The target was a DUF3572 domain-containing protein from Kiloniellaceae.

Target sequence: MISEKEQAEQLAASALSWIAQDPDRLGRFLAICGVGPAEIRERVGDPAFMGGILDFLLAHEPDLIEFAEWAGVEPSFPMQIRPALPGGEDYHYS

Starting antibody Fv, numbered sequentially along each chain: VH: EVQLVESGGGLVQPGGSLRLSCAASEFIFSDYDMSWVRQAPGKGLEWVSVIYTDGSTDYADSVKGRFTISRDNSKNTLYLQMNSLRAEDTGVYYCARDLYYIFFYWGQGTLVTVSS VL: DIQMTQSPSSLSASVGDRVTITCQASQDIRYELNWYQQKPGKAPKLLIFDVMFSQTGVPSRFSASGSGTDFTFTISSLQPEDIATYYCHQNHSLPVTFGQGTRLEIK

Here is the predicted structure of the unmutated complex.
Amino acid sequence: MISEKEQAEQLAASALSWIAQDPDRLGRFLAICGVGPAEIRERVGDPAFMGGILDFLLAHEPDLIEFAEWAGVEPSFPMQIRPALPGGEDYHYS
Amino acid sequence: EVQLVESGGGLVQPGGSLRLSCAASEFIFSDYDMSWVRQAPGKGLEWVSVIYTDGSTDYADSVKGRFTISRDNSKNTLYLQMNSLRAEDTGVYYCARDLYYIFFYWGQGTLVTVSS
Amino acid sequence: DIQMTQSPSSLSASVGDRVTITCQASQDIRYELNWYQQKPGKAPKLLIFDVMFSQTGVPSRFSASGSGTDFTFTISSLQPEDIATYYCHQNHSLPVTFGQGTRLEIK
């Protein structure tokens, strides 16, 4: 069994791949993060950045639902696992 | 899905002019930077020009001063005014939707032939 | 200007073969290297951007690697529909530039 942190990191990596497949979604993600595409590659090892990827999904319910269907996970799962990454400690659902 | 349709290509003599159009649909045109990319027959791809959402522009050195990129957001149309055409400008001209100079969507192109 | 040099210029291979195309930049472009496929008579299609992000519908047999100045595009098991010309492209600095292309044919 892999840890909750590892599960969250795998989910965030999957989410990033999914975001990058759609140029419109990618454009919104890059604008919110204030970065260009090259900075994504530099940050993919940073757990705080991975938390931010999940936050992008959690902030936009249509994306969250679409991603969950694509990834084969429950729509509630990204919220449930978010606390395992930095910046998620403030969620009251723990 | 996103559609880009170029028109206005044709045969023109050296020193002549052409105006290319690119009709955009299925996206909010005014939200995106747009580029022209060309391809000489049997050759590779060459970026020509970009127009940004704020209306500013950049050009390849080979066309600077001769070509003018513009857009009409009310008509969802990108333009390329080509003046002082040369034989080396011959090729297929593609419009492309531009994100950080990565070309995610392309039209099918319009052929420009500059020949006596 | 950044020059992009692809090798080989043309390639003939059998269905099922592993195909490798290389691209070399004249200066460090980090990971800002993209791969396009152009089938005969068609517009180019973006396959992979920034070396690592595949587009919707791109089969898993297509992959890319590299950084800095040396980049590789790989087709793990060549299929008949992969007949095309492949271009690398840098978006590190203006003018953005393409490799000369690699024409891929099936034996």

All structures and mutation effects here came from computational prediction, with nothing measured in the lab.

The first variant changed Q to L at position 55 and T to R at position 56, both in light CDR-L2, and was a far better predicted binder. Light L55 traded a hydrogen bond to the target's A20 backbone for packing against target P23, a nonpolar ring well suited to leucine. Light R56 lay against target Q21 with a hydrogen bond between their backbones, although it also approached the like charge of target R25. The gain belonged to the pair, and both mutations entered the parent sequence.

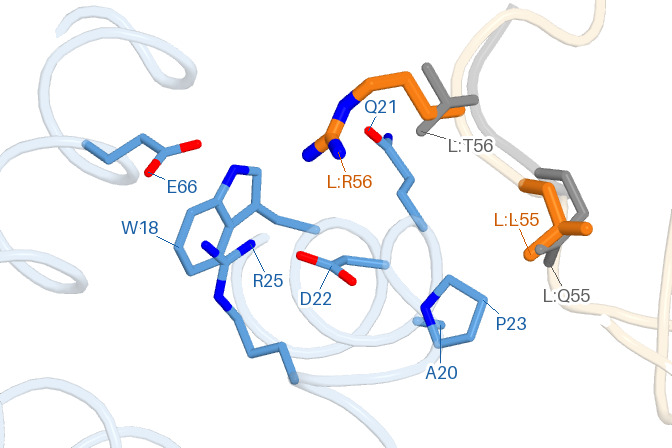
Light Q to L at position 55 and T to R at position 56 near target A20, Q21, P23 and R25, with old side chains gray, new ones orange and target residues blue. Each close-up shows one of several predicted models, with close polar atoms joined by dashes; the description keeps to bonds found in a majority of the models.

Changing L to D at light position 55 was predicted to weaken binding greatly. Aspartate only grazed target Q21 and P23, and heavy F104 lost its contact with target L26. A short, charged side chain was probably a poor partner for the proline, so leucine stayed.

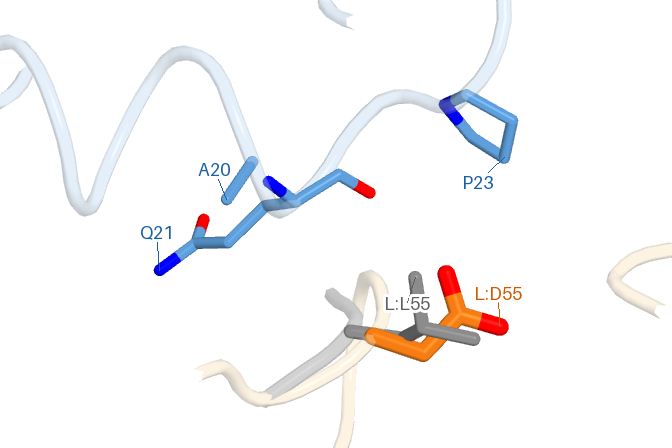
Light L to D at position 55, beside target A20, Q21 and P23.

The next variant combined L to V at light position 33, in CDR-L1, with R to T at light position 56, and its predicted affinity was lower. Neither residue at 33 touched the target consistently. Threonine still hydrogen bonded to the target's Q21 backbone but lacked arginine's packing on that residue. That loss was a plausible cause, though an indirect effect of valine could not be excluded. Neither mutation was kept.

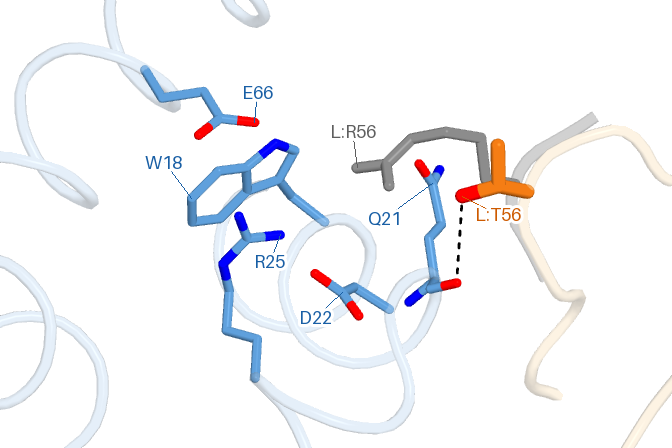
Light R to T at position 56, with target Q21, D22 and R25.

Y to W at heavy position 100, in CDR-H3, together with Y to G at light position 31, in CDR-L1, was expected to hurt. Tryptophan still covered target L30, G36 and P37 but lost tyrosine's hydrogen bond to the V35 backbone. Glycine gave up the packing on target R41, and light D50 lost a hydrogen bond to the target's A38 backbone. Either mutation could have been responsible, and both were dropped.

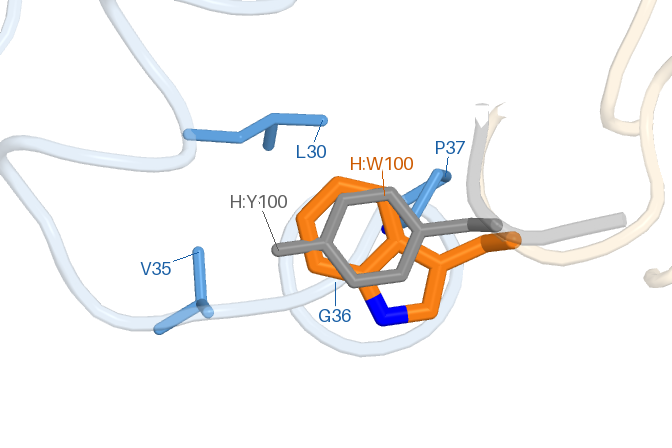
Heavy Y to W at position 100, with target L30, V35, G36 and P37.

Y to H at heavy position 32, in CDR-H1, was predicted to strengthen binding. Tyrosine had hydrogen bonded to target D24, whereas histidine hardly reached it, so the contacts did not explain the improvement. Heavy H32 joined the parent sequence.

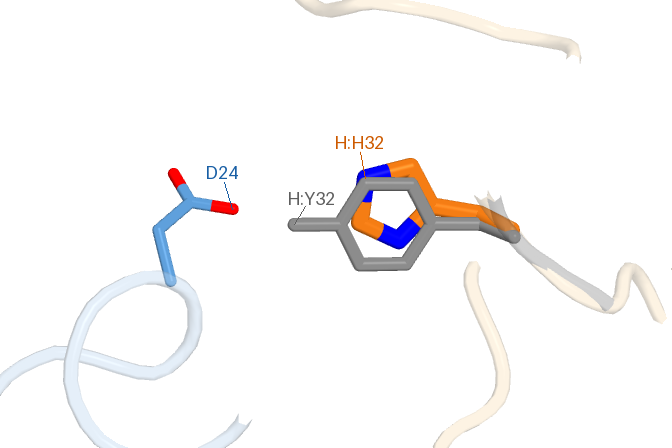
Heavy Y to H at position 32, next to target D24.

R to T at light position 56, this time alone, gave a poorer predicted binder. Again the hydrogen bonding to the target's Q21 backbone survived while the packing on Q21 disappeared. This suggested that arginine's long side chain was worth more than any repulsion from target R25 cost, and light R56 was retained.

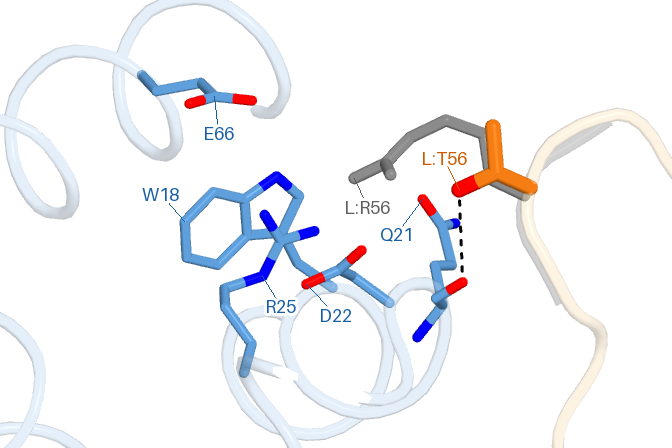
Light R to T at position 56, near target Q21, D22 and R25.

With D to P at position 50 and L to I at position 55, both in light CDR-L2, predicted affinity was much lower. Proline stayed against target P37 but could not replace aspartate's hydrogen bond to the A38 backbone. Isoleucine only skimmed target Q21 and P23, where leucine had rested. Proline's rigid backbone or isoleucine's earlier branching may have spoiled the loop's fit, and the parent sequence stood.

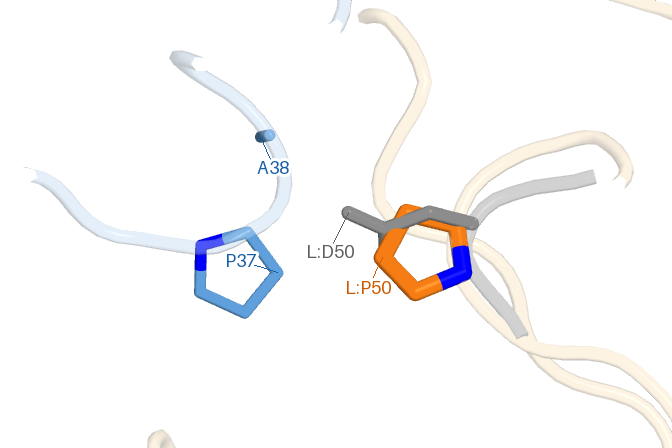
Light D to P at position 50, with target P37 and A38.

R to S at heavy position 97, in CDR-H3, was predicted to weaken binding. Arginine had formed a salt bridge with target D24, while serine made no lasting contact. Heavy H32 picked up a hydrogen bond to D24 and heavy L99 reached target G27, but these apparently could not make up for the charge pair. Arginine stayed.

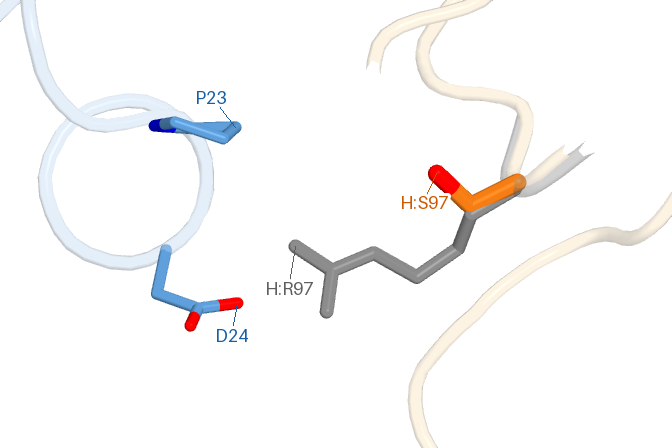
Heavy R to S at position 97, near target P23 and D24.

Y to S at light position 31, paired with M to D at light position 52 in CDR-L2, was expected to help. Both old side chains had leaned on target R41. Serine scarcely touched it, but aspartate formed a salt bridge with it. Light R30 also gained a salt bridge to target E39, and heavy L99 and Y100 gained packing on target L30 and V35, respectively, while light F53 lost target I40. Charge pairing with R41 was a likely explanation, although neither mutation was tested alone. Both were carried forward.

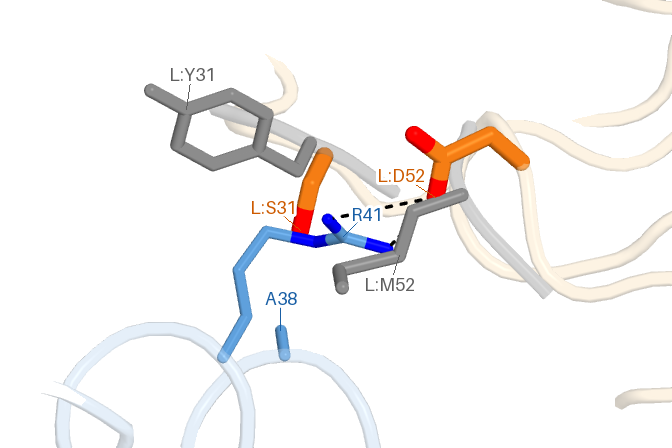
Light Y to S at position 31 and M to D at position 52, with target A38 and R41.

F to I at light position 49, in the framework, plus F to M at light position 53, in CDR-L2, made a far poorer predicted binder. In the parent sequence, these two rings together covered target L16, A20, L26, P37 and R41. The variant could not be placed reliably on the target, so its contacts were unknown. Removing both rings may have left this largely nonpolar patch unsupported, and the variant was discarded.

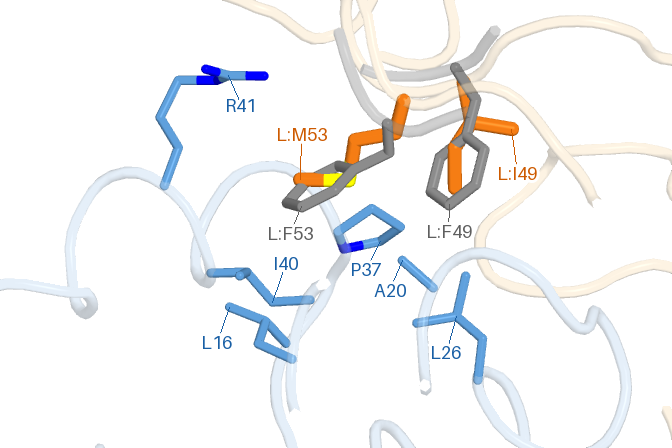
Light F to I at position 49 and F to M at position 53, with target L16, A20, L26, P37 and R41.

In heavy CDR-H3, Y to N at position 100 and I to L at position 102 lowered predicted affinity. Asparagine kept only target P37, giving up L30, V35, G36 and the backbone hydrogen bond. Leucine met P37 more fully than isoleucine had, but heavy L99 shifted from target L30 to L26, heavy F104 lost L26, and light R30 lost its bridge to target E39. The extra packing seemed too little to offset those losses, and neither mutation was adopted.

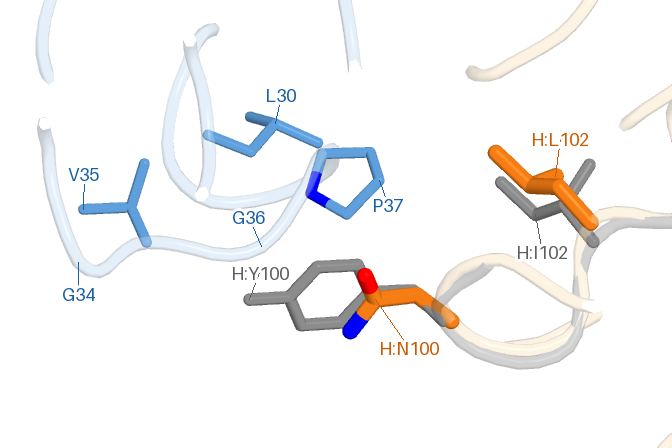
Heavy Y to N at position 100 and I to L at position 102, with target L30, V35, G36 and P37.

F to W at light position 53 left predicted affinity about the same. Tryptophan preserved the contacts with target L16, A20 and R41 and added P37 and I40. The site appeared to have room for a larger ring, but touching more residues brought no clear benefit, so phenylalanine remained.

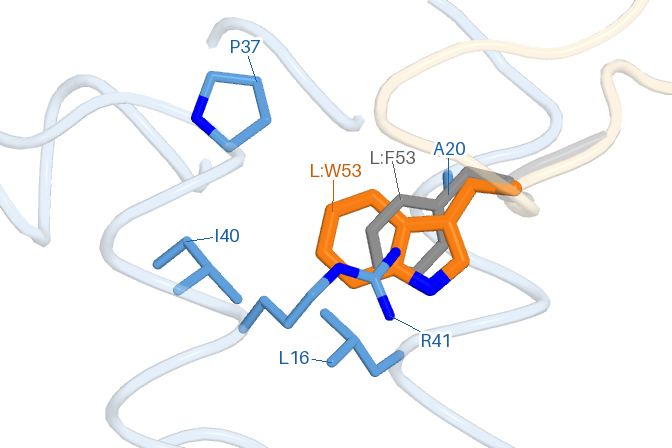
Light F to W at position 53, among target L16, A20, P37, I40 and R41.

Combining Y to F at heavy position 100 with F to L at light position 53 was expected to hurt. Heavy F100 kept tyrosine's packing but had no hydroxyl for the target's V35 backbone. Light L53 held target A20 while losing L16 and R41, and light D50 no longer rested on target A38. The missing hydroxyl and the smaller side chain were both plausible causes, and the parent sequence was unchanged.

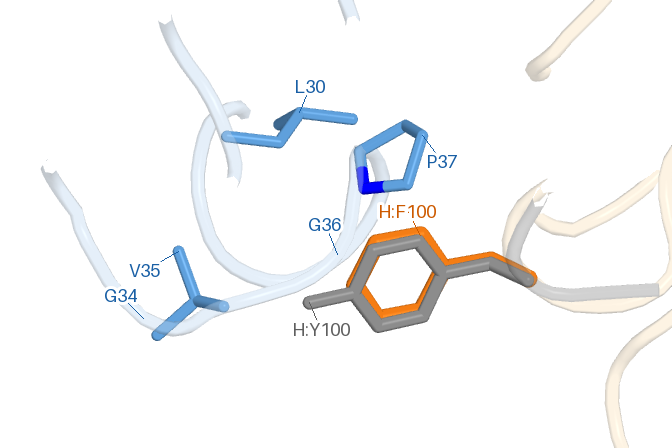
Heavy Y to F at position 100, beside target L30, V35, G36 and P37.

D to F at light position 50 and F to M at light position 53 were together predicted to weaken binding sharply. Light F50 kept target P37 and a backbone hydrogen bond to R41, but lost aspartate's salt bridge to R41 and its packing on A38. Methionine made only glancing contacts. Farther away, contacts with target L30, V35 and E39 also thinned. The variant probably suffered from losing both charge pairing and aromatic packing around R41, and it was set aside.

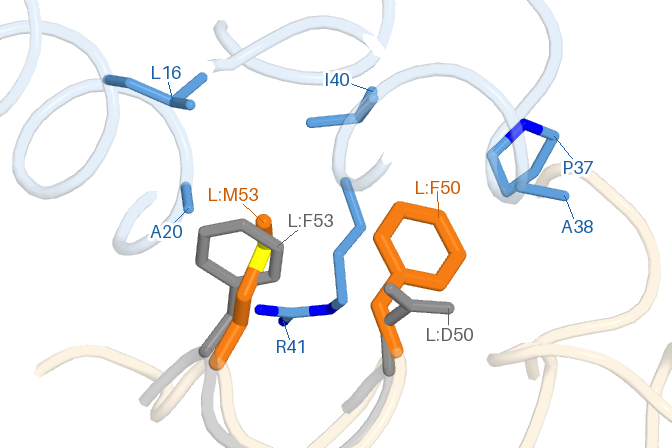
Light D to F at position 50 and F to M at position 53, with target L16, A20, P37, A38 and R41.

F to L at heavy position 104, in CDR-H3, with F to Y at light position 49 gave much lower predicted affinity. Leucine retained target P23 but no longer reached L26. Tyrosine gained a hydrogen bond to the target's A20 backbone but lost P37, and light F53 lost target L16. New contacts from heavy L99 to target L26 and G27 evidently did not compensate. The aromatic residues here seemed to need a close fit, though the two effects could not be separated. Neither mutation was kept.

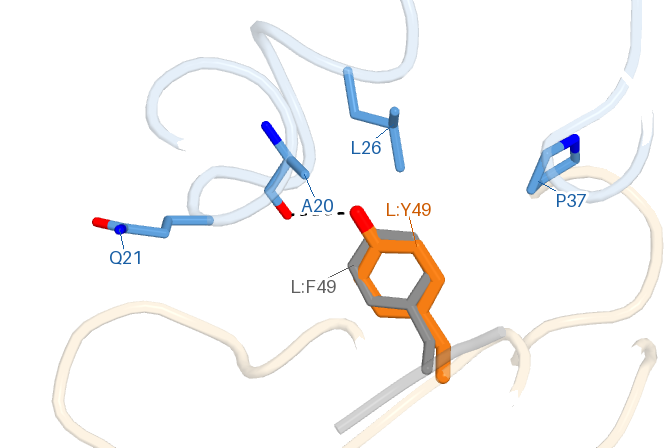
Light F to Y at position 49, near target A20, Q21, L26 and P37.

The best design overall carried Y to H at heavy position 32 and, in the light chain, Y to S at position 31, M to D at position 52, Q to L at position 55 and T to R at position 56. It was a far better predicted binder than the starting Fv, with a confidently modelled interface.

Final sequence: VH: EVQLVESGGGLVQPGGSLRLSCAASEFIFSDHDMSWVRQAPGKGLEWVSVIYTDGSTDYADSVKGRFTISRDNSKNTLYLQMNSLRAEDTGVYYCARDLYYIFFYWGQGTLVTVSS VL: DIQMTQSPSSLSASVGDRVTITCQASQDIRSELNWYQQKPGKAPKLLIFDVDFSLRGVPSRFSASGSGTDFTFTISSLQPEDIATYYCHQNHSLPVTFGQGTRLEIK

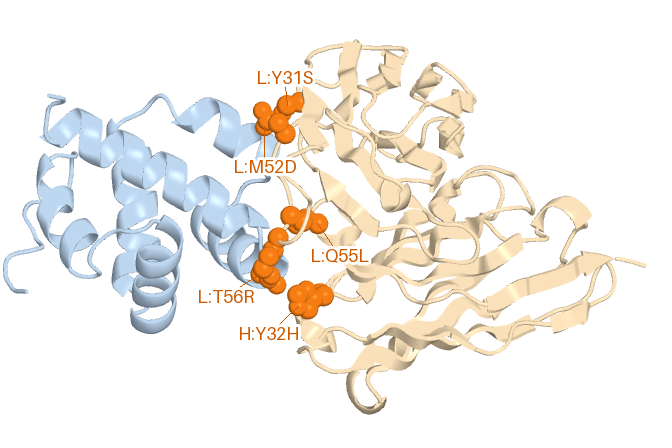
The whole final complex, with the target pale blue, the binder pale orange and side chains that differ from the start as orange spheres.

Against this target, the predictions favored nonpolar packing flanked by complementary charges. The packing came from leucine at light 55 on target P23, phenylalanine at heavy 104 and light 49 around target L26, and phenylalanine or tryptophan at light 53 over target L16 and A20. Tyrosine at heavy 100 offered both a ring for target L30 and P37 and a hydroxyl for the V35 backbone. Among polar residues, the predictions favored arginine at heavy 97 for target D24, arginine at light 56 along target Q21, aspartates at light 50 and 52 around target R41, and, for unclear reasons, histidine at heavy 32.

They disfavored aspartate at light 55, shortening either of those arginines, and variants that shrank the aromatic residues, put tyrosine at light 49, or replaced light D50 or heavy Y100. The evidence was firmest at heavy 32 and 97 and light 55 and 56, where single mutations changed the outcome. The other preferences rested mostly on paired mutations.